# A minibinder's interface with a RelE family toxin

A phenylalanine on the target's last helix presented its aromatic ring among leucines and charged side chains. That target was the RelE family toxin of a toxin-antitoxin system from Betaproteobacteria, and the binder was a 63-residue minibinder. All structures and binding outcomes described here were computed predictions, not measurements.

Target sequence: MLYTVCETPVFTQKALEIWTNQEKEEFIGWIAGKPYSGEVIPNSGGLRKVRWHASGRGKRGGARVIYYNLLEAGEIVLLMVYTKNKFDDLPKEFYKKLKEAVDA

Starting binder: MKIKKSTIKEMLKDLEEIKKNAEGFKGYPVGKEITDESYKRLKRILINIVEKLYENLLELFKQ

Predicted complex (target, then binder):
């Protein structure tokens, strides 16, 4: 359980808008010990999405985190975080084309 | 369920920013015993994934 959590600048900036420091630390501690908890985004080459509820932000304050496990490096890379279901709204045809692109 | 083009445009902007700043990733494991070469290779794998997402989202946006 020695995964290091890394952030892209995009993630860092959006996380400041969505979470308190305490909420962010709680998420990071949780995902660092459970890197496979998120659902694999189909045909993405291994990207994962996971929801994290932000206590005290009301029912729209939940977060959706997109991340990747760099297993040989022992790292979890937090790519993006949103409060909307962006990846859930993509059509199935998109994922089929993505598989072809990633597998090539 | 149909995704709005404005949402795709936001995703494209985020992906481009991630790719542009990929060399600036922070949070290397303290005391990690991985070579700089191996780390660069794993980072390149992530960048390639981001590029494929961008290309496929851009194609969807143009539809």
């Amino acid at each position: 359980m020695l995964y290091t959590v890394c952030e892209t600048p995009v993630f860092t900036q959006k996380a400041l808008e969505i979470w308190t420091n305490q909420e962010k630390e709680e998420f990071i501690g949780w995902i660092a010990g459970k890197p496979y908890s998120g659902e694999v985004i189909p045909n993405s080459g291994g990207l994962r999405k996971v929801r994290w509820h932000a206590s005290g932000r009301g029912k729209r304050g939940g977060a959706r985190v997109i991340y990747y496990n760099l297993l040989e490096a022992g790292e979890i890379v937090l790519l993006m975080v949103y409060t909307k279901n962006k990846f859930d709204d993509l059509p199935k045809e998109f994922y089929k084309k993505l598989k072809e692109a990633v597998d090539a | 369920m149909k995704i709005k083009k404005s949402t795709i445009k936001e995703m494209l902007k985020d992906l481009e920013e991630i790719k542009k700043n990929a060399e600036g990733f922070k949070g290397y494991p303290v005391g990690k015993e991985i070579t700089d070469e191996s780390y660069k290779r794993l980072k390149r794998i992530l960048i390639n994934i981001v590029e494929k997402l961008y290309e496929n989202l851009l194609e969807l946006f143009k539809q």

In the starting model, that phenylalanine, target Phe94, met the binder's second helix, while the first helix lay along target Val10, Met80 and Phe87. Each variant was made from the parent, meaning the best design up to that point.

## The strand edge and the aromatic patch

Mutating lysine 26 to glutamate appeared to improve predicted binding. The lysine had no stable partner, whereas the glutamate formed a backbone hydrogen bond with target Glu7, and binder Tyr28 paired with the backbone of target Val5. Such strand pairing does not require glutamate, so the side chain's role was unclear. This variant became the parent.

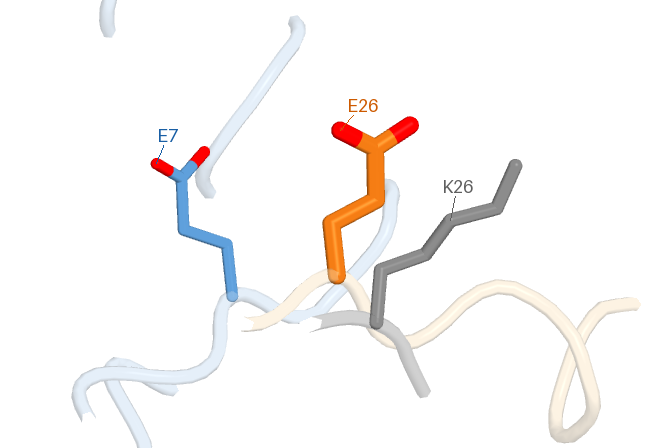
Lysine 26 to glutamate beside target Glu7, with the old side chain gray, the new one orange and the target blue. Here and below, any dashes link polar atoms that lie close in one sampled model; the discussion ignores those that don't recur across predictions.

So here was the deal with valine 30 to phenylalanine plus leucine 57 to phenylalanine: predicted binding was far worse. The valine had rested on target Ala32 and the leucine on target Phe94. The variant could not be placed reliably, and neither mutation could be singled out.

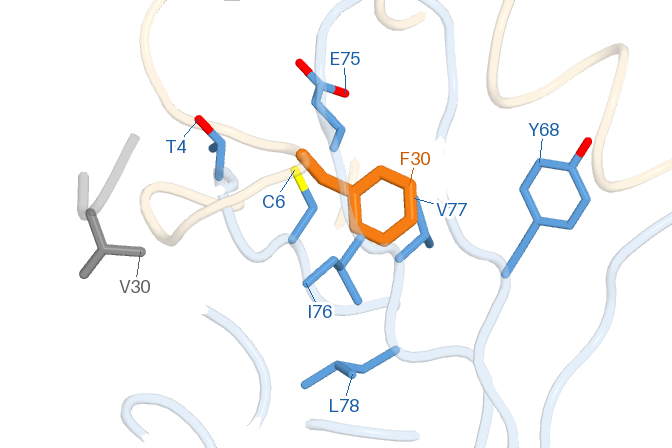
Valine 30 to phenylalanine, overlaid on the parent's pose near target Cys6, Tyr68 and Val77.

Consider asparagine 56 to phenylalanine with leucine 57 to phenylalanine. Relative to the parent, predicted affinity was raised. Position 56 gave up a hydrogen bond to the backbone of target Phe94 and packed against target Pro91, Glu93 and Phe94. Position 57 kept target Phe94 and added Phe87 as the pose shifted. Clustering of aromatic rings plausibly helped, and both mutations were carried forward.

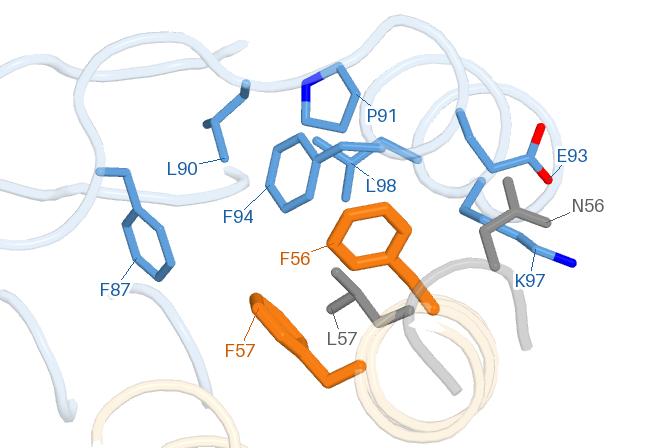
Asparagine 56 and leucine 57 to phenylalanine, among target Phe87, Pro91 and Phe94.

## The helices and the segment between them

Binding-wise, the variant combining aspartate 14 to arginine, isoleucine 18 to asparagine, asparagine 48 to tryptophan and isoleucine 49 to phenylalanine was predicted to be severely impaired. In the parent, Asp14 had formed a salt bridge with target Lys14, Ile18 had covered target Pro9 and Val10, and Asn48 and Ile49 had met target Ala101. No dependable pose emerged to show which disruption mattered.

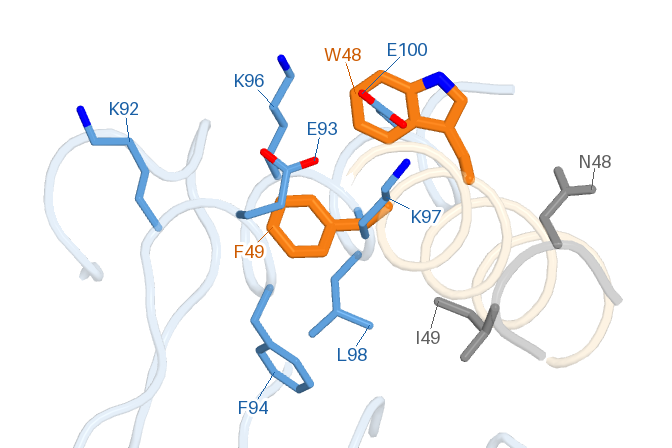
Isoleucine 49 to phenylalanine and asparagine 48 to tryptophan, overlaid on the parent's pose near target Phe94, Lys97 and Leu98.

Tyrosine 28 to aspartate, when placed in the parent, shifted modelled binding very unfavorably. The ring had lain against target Glu7, while the aspartate only grazed target Pro9. Losing a broad packing surface probably hurt, as may bringing a negative charge near a glutamate.

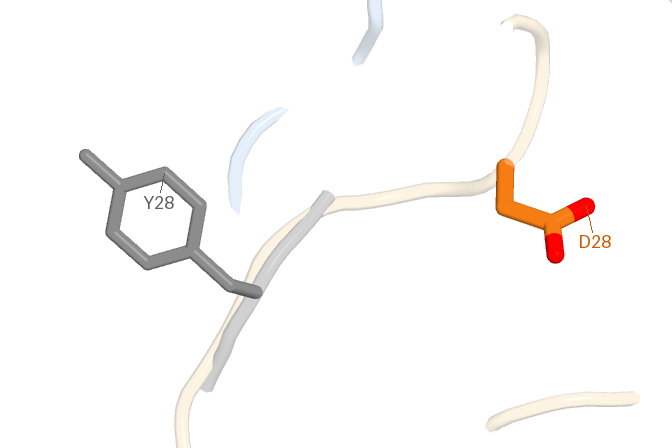
Tyrosine 28 to aspartate, with the parent overlaid on the new pose.

Put simply, lysine 52 to glutamate was predicted to make the binder stick less tightly. The lysine had formed a salt bridge with target Glu100 while sitting near the like charge of target Lys97. Glutamate reversed that arrangement, and binder Asp14 lost its hold on target Gln13. The two salt bridges were apparently not interchangeable.

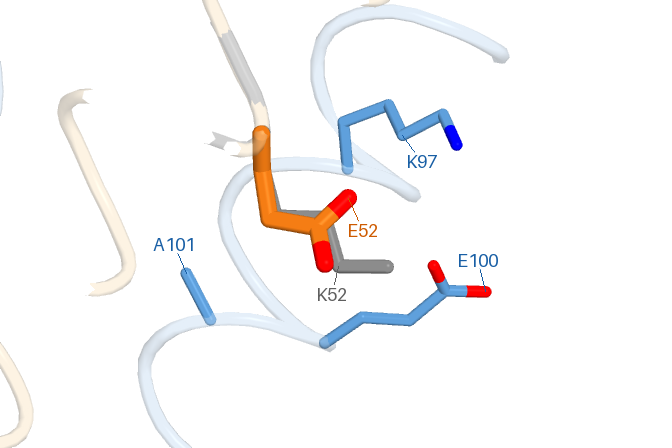
Lysine 52 to glutamate beside target Lys97, Glu100 and Ala101.

Isoleucine 18 to leucine with lysine 52 to aspartate appeared to impair predicted binding greatly. The isoleucine had fitted against target Pro9, Val10 and Gln13, and the lysine had paired with target Glu100. Charge reversal may again have contributed, but the variant's placement was too uncertain to tell.

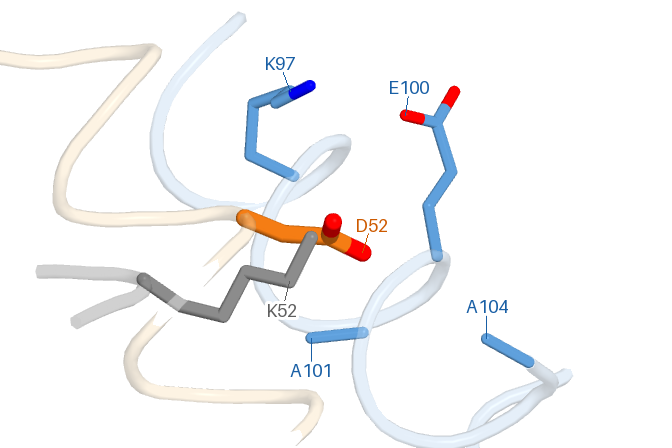
Lysine 52 to aspartate near target Lys97, Glu100 and Ala101.

With methionine 11 to leucine, glutamate 26 to leucine, proline 29 to isoleucine and asparagine 48 to methionine, the upshot was far worse predicted binding. Binder Met11 had touched target Lys14, Met80 and Phe87, and binder Asn48 had hydrogen-bonded to the backbone of target Ala101. The other two had made little contact. Without a credible pose, the cause remained open.

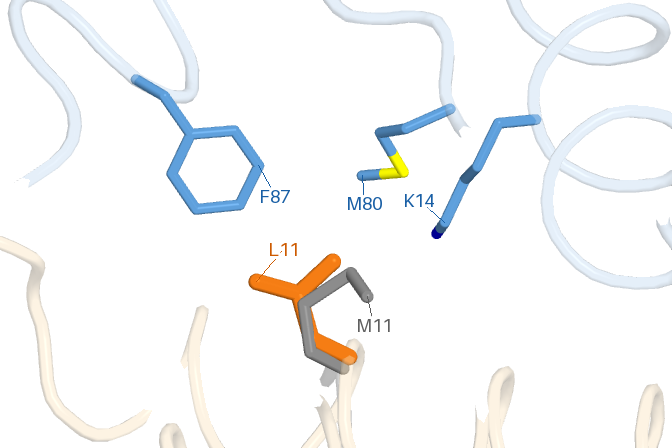
Methionine 11 to leucine, overlaid on the parent's pose near target Lys14, Met80 and Phe87.

Consider valine 30 to proline with leucine 42 to isoleucine. Expected affinity was sharply lowered. The valine had contacted target Val5 and Ile28, and the leucine target Cys6, but the variant found no convincing placement. Proline removes a backbone hydrogen bond donor and isoleucine branches closer to the backbone, so either could have disturbed the fit.

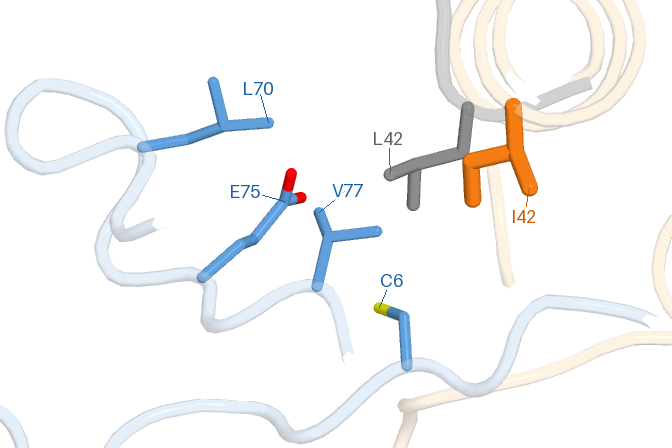
Leucine 42 to isoleucine, overlaid on the parent's pose near target Cys6, Leu70 and Val77.

Binding-wise, the variant with tyrosine 28 to phenylalanine and arginine 44 to glutamine was modelled as impaired. The ring, now without its hydroxyl, moved from target Glu7 to Cys6. Glutamine did not keep the arginine's hydrogen bond to the backbone of target Ala104. Either change could have been responsible.

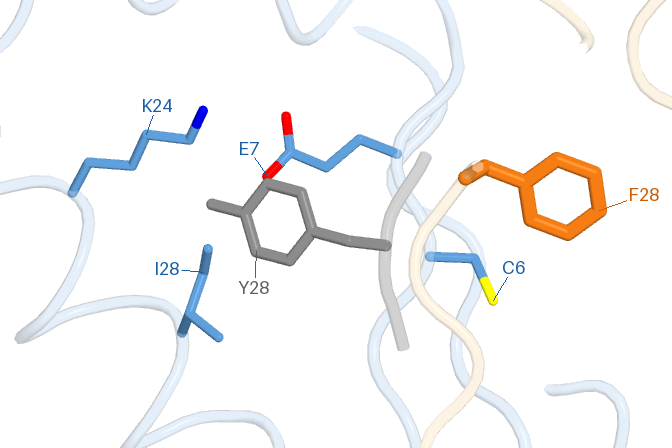
Tyrosine 28 to phenylalanine near target Cys6, Glu7 and Ile28.

## Around target Pro9 and the neighboring strand

Leucine 46 to lysine, when placed in the parent, shifted predicted binding very favorably. Leucine had touched target Thr8 and Pro9, and lysine kept only Pro9. Elsewhere, binder Thr7 gained target Lys86, while binder Met11 lost target Met80. A polar side chain may have suited this position, though the contacts did not explain so large a gain. This variant became the parent.

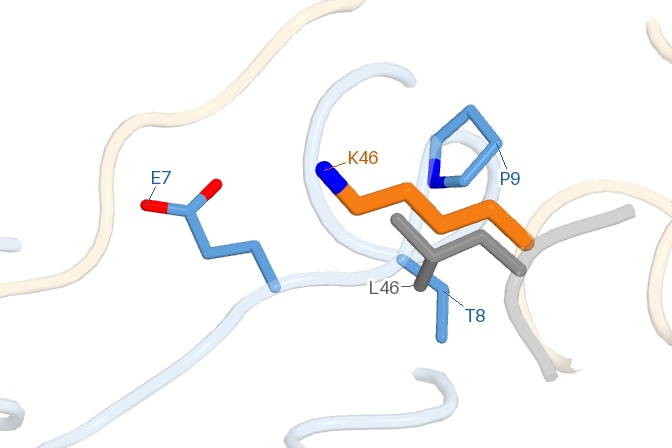
Leucine 46 to lysine beside target Glu7, Thr8 and Pro9.

Put simply, lysine 46 to proline made the binder stick far less tightly in the prediction. Both residues touched target Pro9, so the likelier cause was proline distorting the binder's second helix. Binder Phe25 and Pro29 also lost contacts with the target.

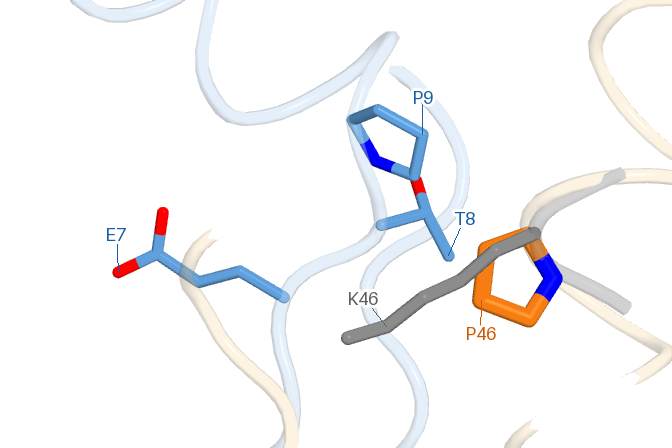
Lysine 46 to proline beside target Glu7, Thr8 and Pro9.

Together, glycine 24 to asparagine, glutamate 26 to lysine, valine 30 to phenylalanine and lysine 46 to serine appeared to improve predicted binding. Binder Phe30 lost the valine's backbone bond to target Val5 but spread across target Leu2, Val5, Ile28 and Ala32. Binder Lys26 and Tyr28 gained backbone bonds to target Glu7 and Val5, respectively; the parent's Glu26 had by then lost its pairing. The serine stayed against target Pro9, which the asparagine only brushed.

All four were carried forward, with none individually credited. Phe30 had also appeared in a far worse variant, which suggested that its surroundings mattered.

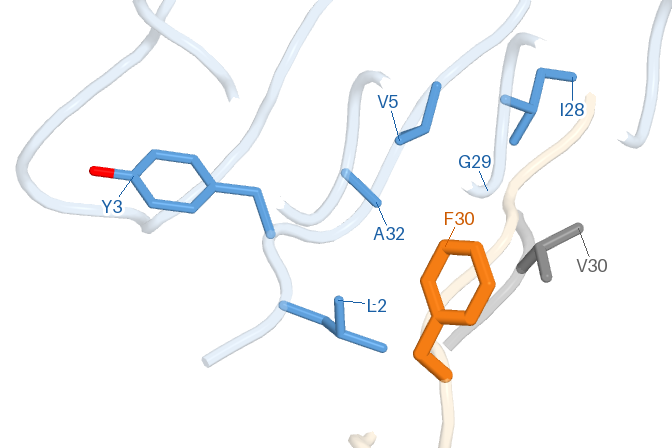
Valine 30 to phenylalanine near target Leu2, Val5, Ile28 and Ala32, with the parent overlaid on the new pose.

## Polar contacts along the helices and strand

So here was the deal with aspartate 14 to tryptophan: it was predicted to bind worse. The ring lay on target Val10, Gln13 and Lys14, but the salt bridge to that lysine was gone, and binder Met11 left target Met80. The added bulk seemingly did not repay those losses.

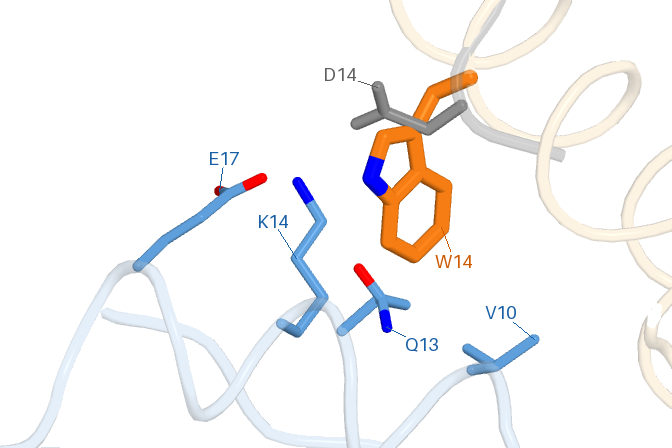
Aspartate 14 to tryptophan beside target Val10, Gln13, Lys14 and Glu17.

Consider asparagine 48 to tryptophan on its own. Relative to the parent, computed affinity was lowered. Tryptophan touched target Ala101 and Ala104 but lacked the asparagine's hydrogen bond to the Ala101 backbone. A small amide probably suited the end of this target helix better.

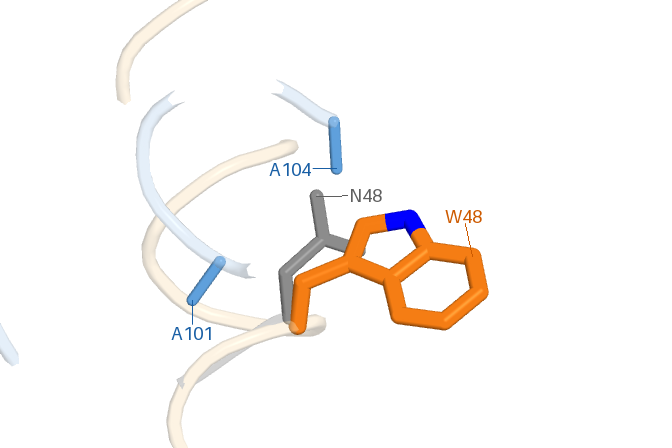
Asparagine 48 to tryptophan beside target Ala101 and Ala104.

Binding-wise, the glutamate 10 to aspartate variant was essentially unchanged in the prediction. The shorter side chain lost a salt bridge with target Lys86 but also withdrew from the like charge of target Glu17. Those effects may have cancelled, and the parent was retained.

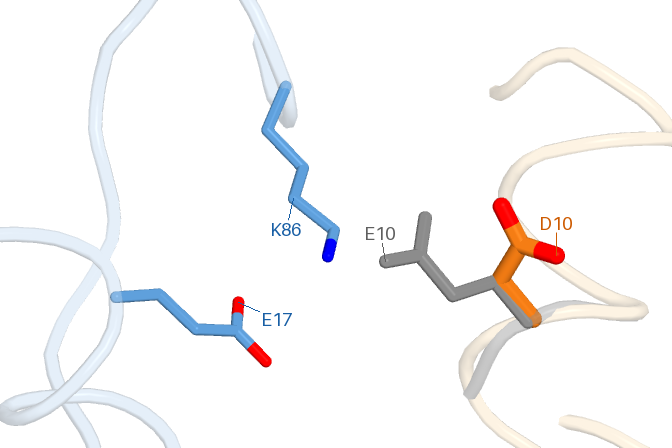
Glutamate 10 to aspartate near target Glu17 and Lys86.

Asparagine 24 to lysine and tyrosine 28 to leucine, when placed in the parent, shifted predicted binding very unfavorably. Neither new residue held a lasting contact. The asparagine had merely skimmed target Pro9, but the tyrosine had hydrogen-bonded to target Val5 and Glu7 and leaned on target Ile28. Binder Lys26 also lost its strand pairing. Removing the tyrosine was the likelier cause, although this variant did not isolate it.

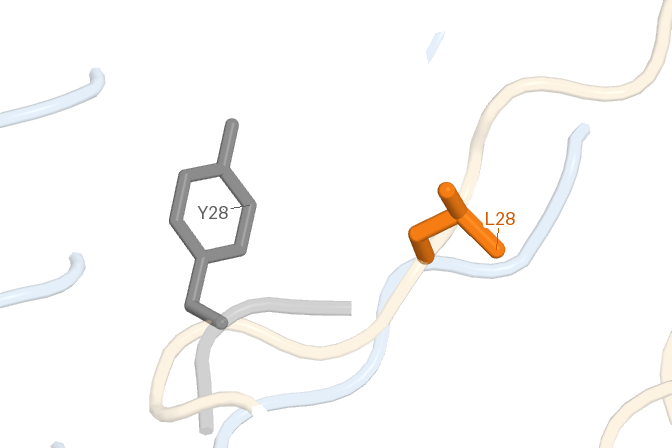
Tyrosine 28 to leucine, with the parent overlaid on the new pose.

## The whole interface

The best design differed from the start by glycine 24 to asparagine, valine 30 to phenylalanine, leucine 46 to serine, asparagine 56 to phenylalanine and leucine 57 to phenylalanine, with position 26 back at lysine. Its interface was confidently modelled, and its predicted binding was far better than the start's.

Final binder: MKIKKSTIKEMLKDLEEIKKNAENFKGYPFGKEITDESYKRLKRISINIVEKLYEFFLELFKQ

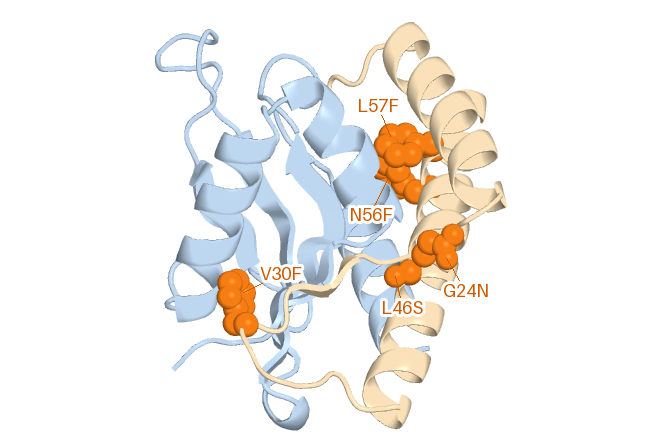
The final complex, with the target pale blue, the binder pale orange and side chains that differ from the start as orange spheres.

The predictions favored a binder whose positions 26 and 28 paired backbone to backbone with target Glu7 and Val5, with tyrosine at 28. In the best combination, phenylalanine at 30 covered the neighboring hydrophobic patch, and phenylalanines at 56 and 57 gathered around target Phe87 and Phe94. Binder Met11, Ile18 and Ile49 supplied further nonpolar packing, though none was tested alone.

Among the binder's polar positions, the predictions favored aspartate at 14 facing target Lys14, asparagine at 48 reaching the backbone of target Ala101, and lysine at 52 facing target Glu100. Position 46 did well with lysine or, in combination, serine. The predictions disfavored proline at 46, an acid at 52, tryptophan at 14 or 48, and every variant that replaced the binder's Tyr28.